Side-chain swaps in a nanobody against a bacterial YbhB/YbcL family protein

The target is a bacterial Raf kinase inhibitor-like protein of the YbhB/YbcL family. Its site consists of a few strand residues and several loops, and the binder is a 124-residue nanobody. All structures and outcomes are computed, with binding changes reflecting how favorably each variant's interface is predicted, rather than any measurement.

Target sequence: MAFKLFSNAFSEGGWIPELHSCQGADLSPSLEWSGAPPETLSYALILEDPDAPAGTWCHWLLYDLGAKVQGLAQGYKPGSLGTSGTNDFGKPGYGGPCPPKGGPHRYFFKLHALATHTLGLPAGVKRAELLKALQGHVLAEARYMGRFERR

Starting nanobody: QVQLQESGGGLEQAGDSLRLSCAASGLTSRILISGWFRQAPGKEREFVAYIFRYLDKTYYTNSVKGRFTISRDNAKNTVYLQMNSLKPEDTAVYYCARSISYGGDTKEEQWDYWGQGTQVTVSS

A model of the two together, with the target as the first chain:
């Protein structure tokens, strides 16, 4: 069974609703996943926009999600499940799409199934530190992409 | 509501230095990018520099690279423009601008909040 990630809030490659953006309530969308390798001991989630003018913009860093976790409800709050890193908005947890006006950006939800119970990282790490800690532990990756445009 | 107040403008001689400040007040929590524009007499307002609130990234228009430095003090909600090696061509009203978007763009319509401006005059 393939490792899959999806959201009920939008289709793969579809438009992320305003509710999940800086133009709405900025709530994380619901996520669900299945088919992780049986050796999976934890998950890490990274949300990023590679289309940002200044380089990849980090929207969400969440790690040390337990092996039995198979989804996240809408409106994730830091401290509720797993450990939150610091996104590029300077905050823990989710920061929604807020691209410059004039064109859609792609937002990639990247879920990593890991062969370790914990990455041993404190809360509040930034993207580069999380990526370094993932090396050597990733069993599988699942991706889901949505688009958003500010008009 | 966000309000921006520039300060530090004045009359200088060519080759001198000047530092502008821009303090933000009000509902500032969502501001991500701060920048400076300038408008010379009879010309359109042009981009000068911007800085991200939480990234160590800056961008400058070509005519000021190496002479001007933008910086920030997040605790004071203040951004600065250090203008060294001033030239008569730098004479303009300087405007502070702030945006809630993470797209550092040189176009005025991408910026959400504007100050009233401060005059910088550079004599030869």
């Amino acid at each position: 069974m393939a490792f899959k990630l999806f959201s009920n809030a939008f289709s793969e490659g579809g438009w992320i609703p305003e509710l999940h953006s800086c133009q709405g309530a900025d709530l994380s969308p619901s996520l669900e996943w299945s088919g992780a390798p049986p050796e999976t001991l934890s998950y890490a989630l990274i949300l990023e926009d590679p289309d940002a003018p200044a380089g990849t913009w980090c929207h969400w860093l969440l790690y040390d999600l337990g092996a039995k976790v198979q989804g996240l409800a809408q409106g994730y709050k830091p401290g509720s499940l797993g450990t939150s890193g610091t996104n590029d908005f300077g905050k823990p947890g989710y920061g929604g799409p807020c691209p410059p006006k004039g064109g859609p950006h792609r937002y990639f939800f990247k879920l990593h199934a890991l062969a370790t119970h914990t990455l041993g990282l404190p809360a509040g790490v930034k993207r580069a530190e999380l990526l370094k800690a993932l090396q050597g532990h990733v069993l599988a990756e699942a991706r889901y992409m949505g688009r958003f445009e500010r008009r | 509501q966000v309000q921006l107040q520039e300060s530090g403008g004045g009359l200088e001689q060519a080759g001198d230095s000047l530092r502008l400040s821009c303090a933000a007040s009000g509902l500032t929590s969502r501001i991500l990018i701060s920048g400076w524009f300038r408008q010379a007499p009879g010309k359109e307002r042009e981009f000068v520099a911007y800085i991200f609130r939480y990234l160590d990234k800056t961008y400058y228009t070509n005519s000021v690279k190496g002479r001007f430095t933008i910086s920030r003090d997040n605790a004071k909600n203040t951004v600065y423009l250090q203008m060294n090696s001033l030239k008569p061509e730098d004479t303009a009203v300087y405007y502070c601008a702030r945006s809630i978007s993470y797209g550092g763009d040189t176009k005025e319509e991408q910026w959400d909040y504007w100050g009233q401006g401060t005059q910088v005059t550079v004599s030869s």

Numbering is sequential along each chain, not by an antibody scheme. The site includes target D49, W57, H59 and Y107 on strands, and C22, A54, F89, C98, K101 and R150 in loops. Swaps always refer to the binder, and each variant is made from, and compared with, the current lead, initially the starting nanobody.

The first variant is Y54F+S101Y. In CDR2, Y54 rests on target F89 and G90, while in CDR3, S101 hydrogen-bonds to the target's C98 backbone. The pair pushes predicted binding upward and becomes the lead. F54 keeps the same contacts, and Y101 trades the hydrogen bond for packing against target C22, C98, P99 and R150. The broader contact plausibly helps, although neither swap is tested alone.

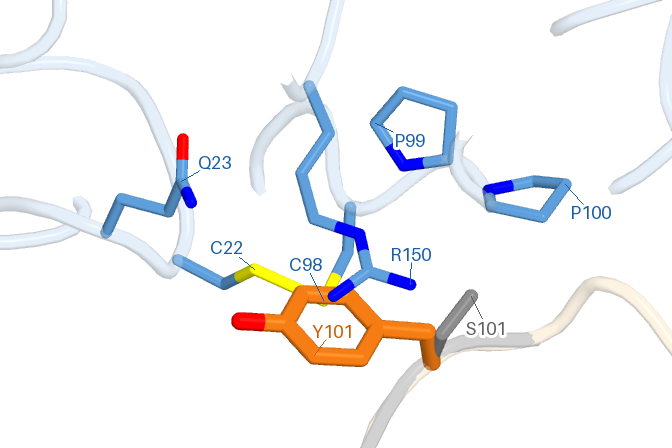
S101Y near target C22, C98, P99 and R150, with the old side chain gray, the new one orange and target residues blue. Here and below, any dashes link polar atoms that lie close in one sampled model; the text goes by what most predictions agree on, which may be fewer bonds.

Q110E+W111Y changes two CDR3 residues: Q110 lies against target K101 and hydrogen-bonds to its backbone, and W111 has no lasting contact. With both present, the modelled hold on the target stays about the same, so the lead is unchanged. E110 keeps the hydrogen bond and adds a salt bridge to target R150, evidently without net gain here. Y111 also stays off the target.

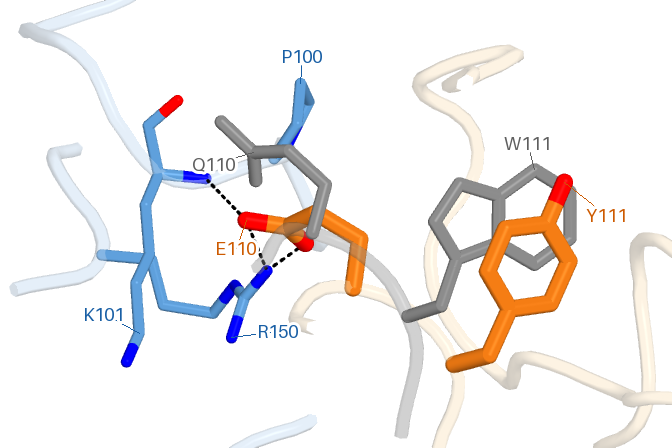
Q110E and W111Y, with target P100, K101 and R150.

In F52V+F54R+K57R+G104E, CDR2's F52 starts on target A54 and W57, F54 on F89 and G90, and K57 bonded to the A54 backbone, while CDR3's G104 grazes target P53. The set is expected to lower affinity sharply. No reliable complex emerges, so new contacts cannot be read, but losing two rings from a hydrophobic surface is a plausible cause.

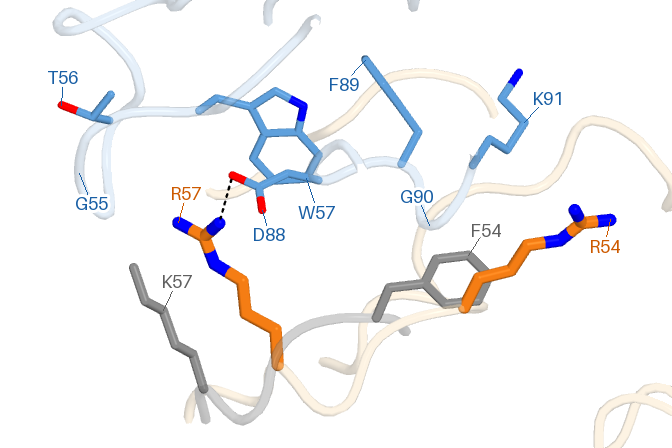
F54R and K57R, with target W57, D88, F89 and G90.

L32A+Y101S shortens CDR1's L32, which touches target F89, and removes the ring lying on target C22, C98, P99 and R150. Against the current lead, it likely loses on binding. A32 makes no stable contact, S101 regains its bond to the C98 backbone, and binder I100 now meets C98. These gains apparently do not repay the lost packing.

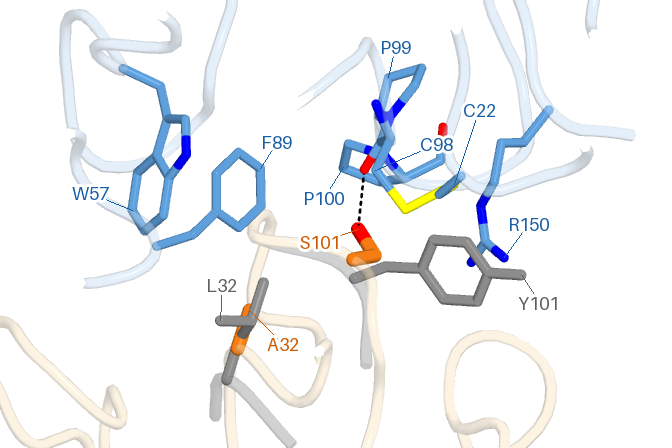
Y101S and L32A, with target C22, F89, C98 and R150.

F52L+F54Y+L55S+Q110G alters the two CDR2 phenylalanines, L55 on target W57 and D88, and Q110 on target K101. Introducing it is predicted to lower binding greatly, and the binder's placement becomes uncertain. Tyrosine 54 is accommodated in the starting design, so suspicion falls more on the three smaller side chains, two of which would cover less of target W57.

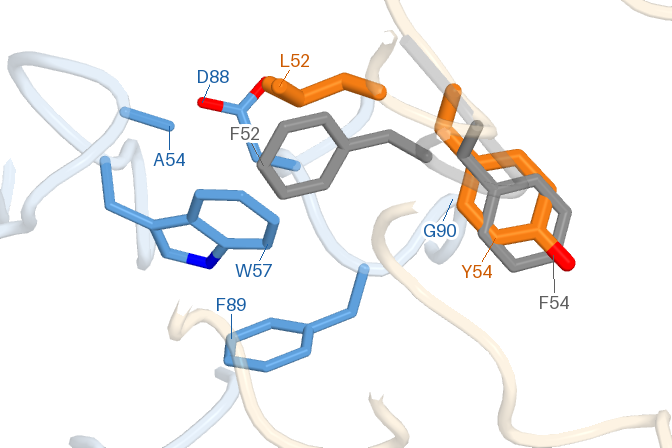
F54Y and F52L, with target A54, W57 and F89.

R30N+F54K replaces CDR1's R30, hydrogen-bonded to the target's C22 backbone, and the ring on target F89 and G90. It yields a much looser predicted binder with no dependable docking geometry. Asparagine may be too short to reach C22, and lysine offers F89 no flat face.

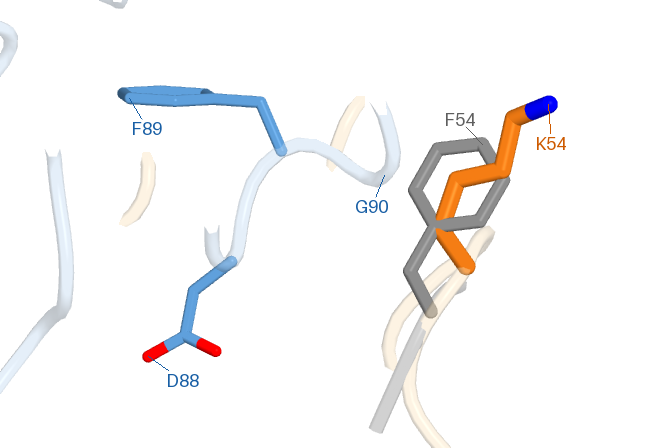
F54K beside target D88, F89 and G90.

F54G+Q110D removes that same ring and shortens the residue against target K101. Computed binding falls steeply, and the complex is poorly defined. Glycine would leave target F89 less covered, while aspartate may lack the reach of glutamine or glutamate.

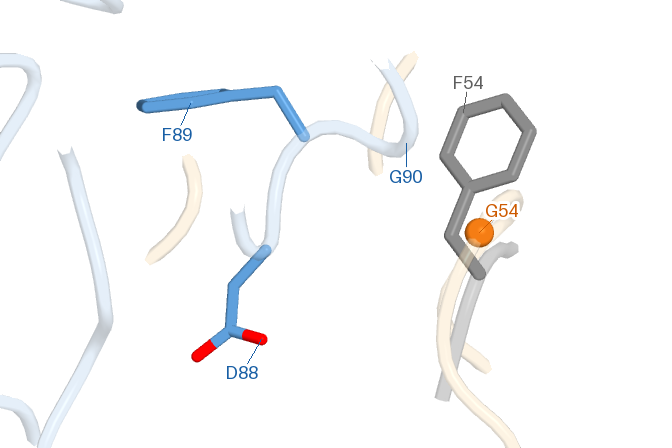
F54G beside target D88, F89 and G90.

R30Y+Y102T changes the arginine bonded to target C22 and CDR3's Y102. This tyrosine hydrogen-bonds to target D49, H59, Y107 and the C98 backbone, in a pocket also lined by A52, W57, F89 and P99. With these swaps, the predicted hold loosens drastically, leaving no trustworthy arrangement. Threonine is probably too short to fill the pocket or reach its polar groups, though R30Y may contribute.

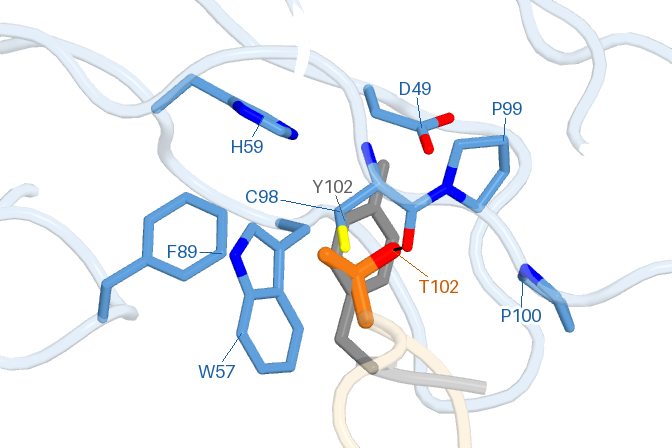
Y102T among target D49, W57, H59 and F89.

F54G+L55S+Y101S+Q110D trims the side chains resting on target F89, W57, C98 and K101, respectively. Affinity is expected to drop far below the lead's, and the binder finds no convincing position. So much contact surface is removed at once that no single swap can be blamed.

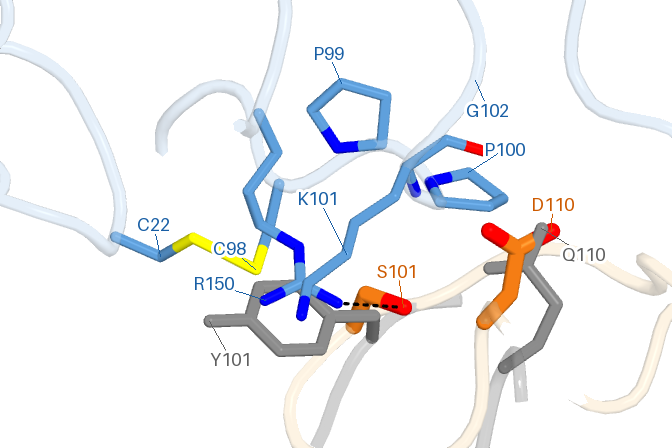
Y101S and Q110D, with target C98, K101 and R150.

L32V+L55I+D56P+Q110E involves L32 on target F89, L55 on target W57 and D88, the noncontacting CDR2 residue D56, and Q110 on target K101. It likely wins on binding by a wide margin and becomes the lead. V32 touches both W57 and F89, I55 keeps its predecessor's partners, and P56 stays clear. E110 lies on K101 and pairs with target R150, and binder F54 gains a backbone hydrogen bond to target K126. Branched side chains and proline may settle the loops into a better fit. Q110E appeared earlier in a tie, so its salt bridge alone is an unlikely explanation.

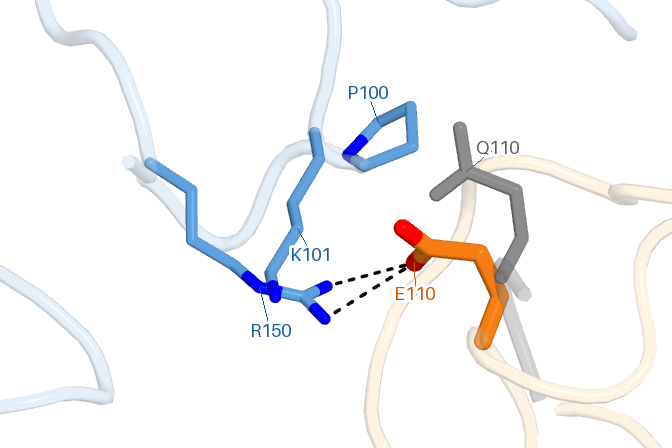
Q110E beside target P100, K101 and R150.

V32T+F52W+F54R+Y102H changes three residues covering target A54, W57 and F89, along with the pocket tyrosine. Introducing it lowers predicted binding severely, with no credible model of the complex. Added polarity at 32 and 54, extra bulk at 52 and a shorter ring at 102 could each be responsible.

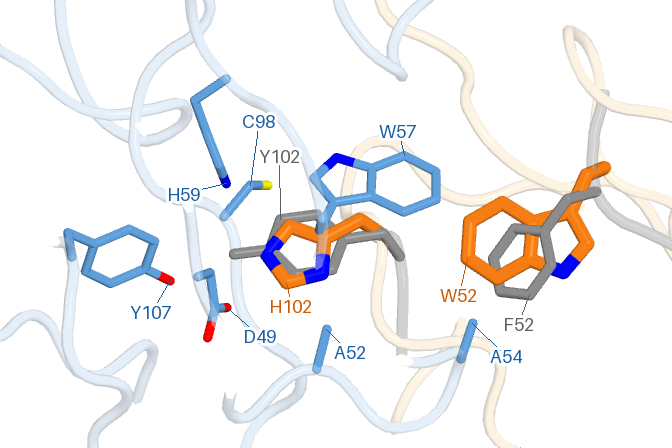
Y102H and F52W, with target D49, W57, H59 and Y107.

V32T+Y102R alters the valine on target W57 and F89 and the tyrosine bonded to target D49, H59 and Y107. The result is a far weaker computed binder whose position is unresolved. Arginine could in principle pair with D49, but probably fits poorly where a flat ring sat, and threonine brings a hydroxyl to a hydrophobic contact.

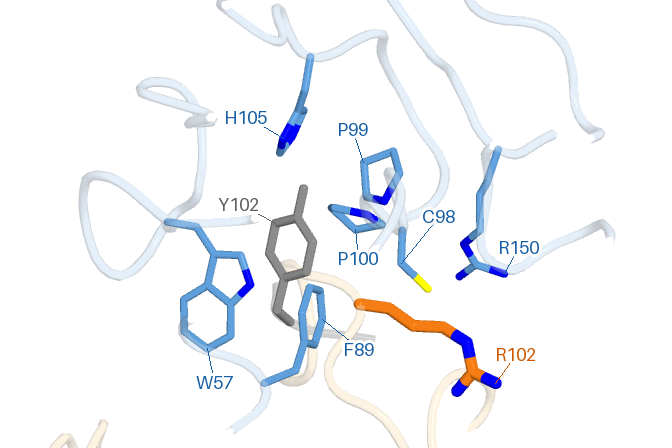
Y102R among target W57, F89, C98 and H105.

F52Y+Y101D+Y102M+G103L swaps F52 on target A54 and W57, Y101 on target C22, C98 and R150, the pocket tyrosine, and G103, which brushes target P53 and P100. It pushes predicted binding far downward, and the interface cannot be modelled reliably. Methionine cannot reproduce the tyrosine's hydrogen bonds, aspartate gives up ring packing, and leucine may crowd the loop.

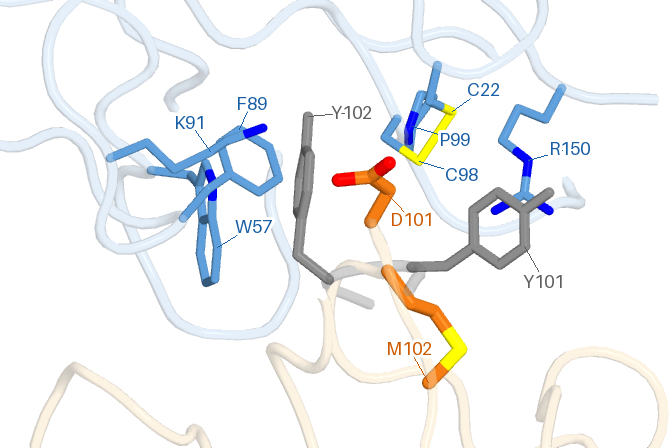
Y102M and Y101D, with target W57, F89, C98 and R150.

V32I+F52H+I55M+G103D changes three residues that touch target W57, plus the glycine near target P53 and P100. With this set, the expected hold weakens markedly and no clear binding mode remains. Even modest reshaping around W57 may be costly, or position 103 may lack room for a side chain.

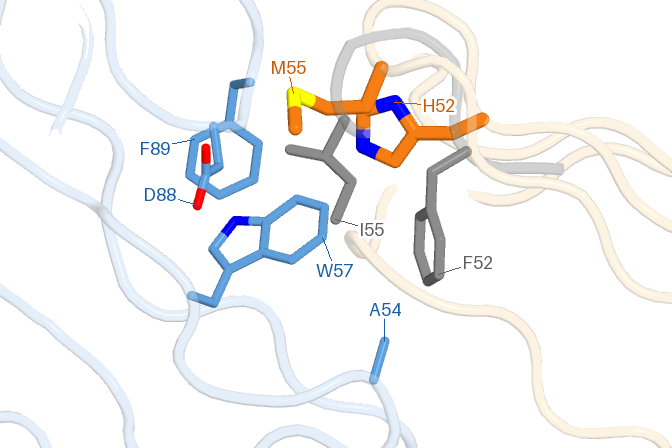
I55M and F52H, with target A54, W57, D88 and F89.

Y101F+Y102H alters the tyrosine on target C22, C98 and R150 and its neighbor in the pocket. It is expected to reduce affinity greatly. H102 still occupies the pocket and bonds to target Y107 and the C98 backbone, but the hydrogen bonds to D49 and H59 are gone. F101 shifts to target P100, which binder D105 also meets, and E110 trades its R150 salt bridge for a bond to the target's K101 backbone. Filling the pocket thus seems insufficient without its full hydrogen bonding, though Y101F may share the blame.

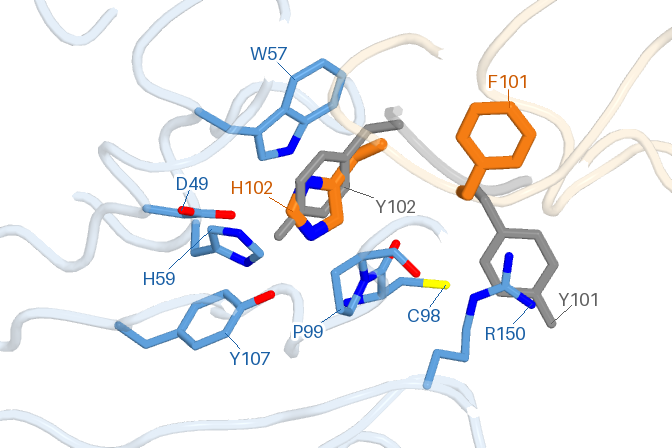
Y102H and Y101F, with target D49, H59, Y107 and R150.

I33V+K57V changes CDR1's I33, which has no persistent target contact, and K57, now only skimming target A54. Against the current lead, it likely wins on binding and is carried forward. V57 packs against A54, while V33 remains out of contact. A compact nonpolar side chain plausibly suits alanine better than lysine does, but an indirect effect of V33 is possible.

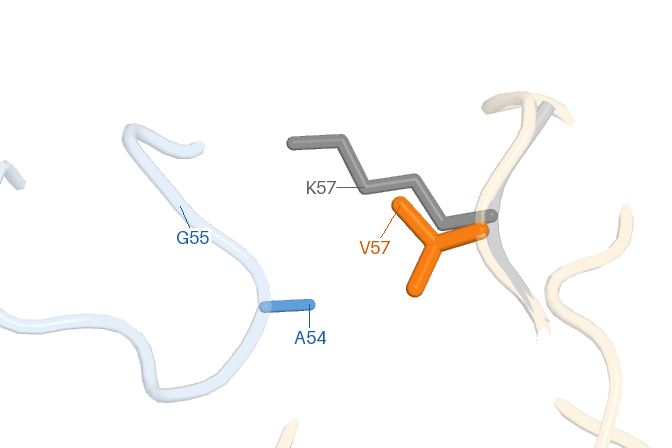
K57V beside target A54 and G55.

F54Y+I55G+Y101S+E110L affects F54 on target F89, G90 and K126, I55 on target W57 and D88, Y101 on target C22, C98 and R150, and the glutamate paired with R150. Introducing it cuts predicted binding heavily, and the docking becomes unreliable. The likely cause is lost packing at 55 and 101 together with the lost charge pair.

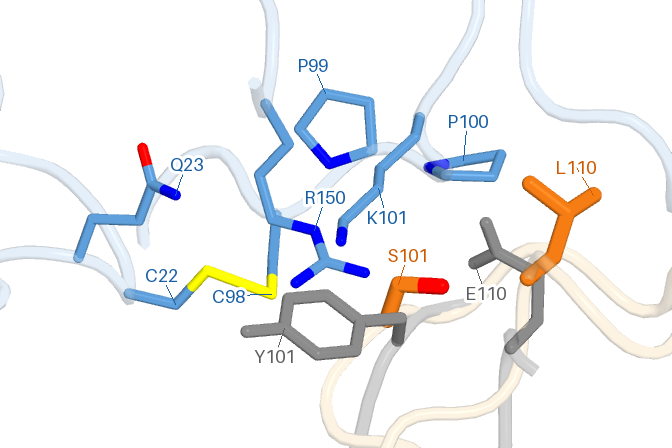
Y101S and E110L, with target C22, C98, K101 and R150.

Y101F+E110Y changes both residues that meet target R150, with Y101 also touching C22 and C98, and E110 touching K101. It yields a much looser predicted binder. F101 keeps its contacts and adds target Q23 and P99, Y110 rests on K101, and binder D112 takes over the R150 salt bridge. These contacts do not explain so large a loss, though the hydroxyl at 101 or the acid at 110 may matter.

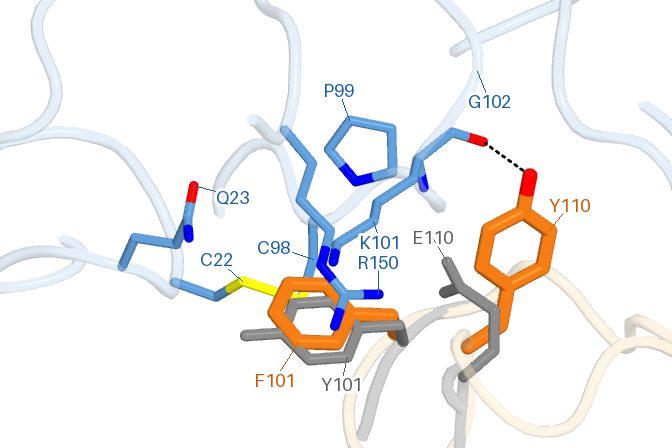
Y101F and E110Y, with target C22, C98, K101 and R150.

The best design overall carries L32V+I33V+Y54F+L55I+D56P+K57V+S101Y+Q110E. It is predicted to bind far better than the starting nanobody, with a confidently modelled interface.

Final nanobody: QVQLQESGGGLEQAGDSLRLSCAASGLTSRIVVSGWFRQAPGKEREFVAYIFRFIPVTYYTNSVKGRFTISRDNAKNTVYLQMNSLKPEDTAVYYCARSIYYGGDTKEEEWDYWGQGTQVTVSS

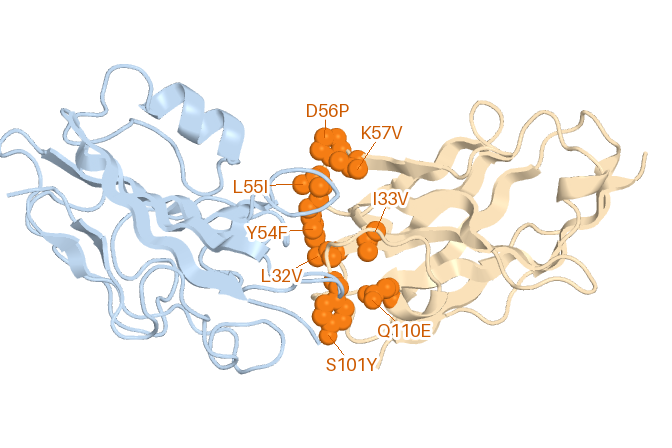
The final complex, with the target pale blue, the binder pale orange and side chains differing from the start as orange spheres.

The predictions favor a tyrosine at binder position 102, filling the pocket and hydrogen-bonding to target D49, H59 and Y107. Around it, they favor nonpolar cover for target A54, W57 and F89, with phenylalanines at 52 and 54 and branched aliphatic residues at 32, 55 and 57. They also favor tyrosine at 101 against target C22 and C98, glutamate at 110 beside target K101 and R150, and retaining R30 at the C22 backbone. They disfavor replacing Y102 or F52, putting a positive charge or glycine at 54, shrinking 32, 55 or 101 to very small residues, and enlarging G103. Because every variant combines swaps, these preferences are inferences from groups of changes.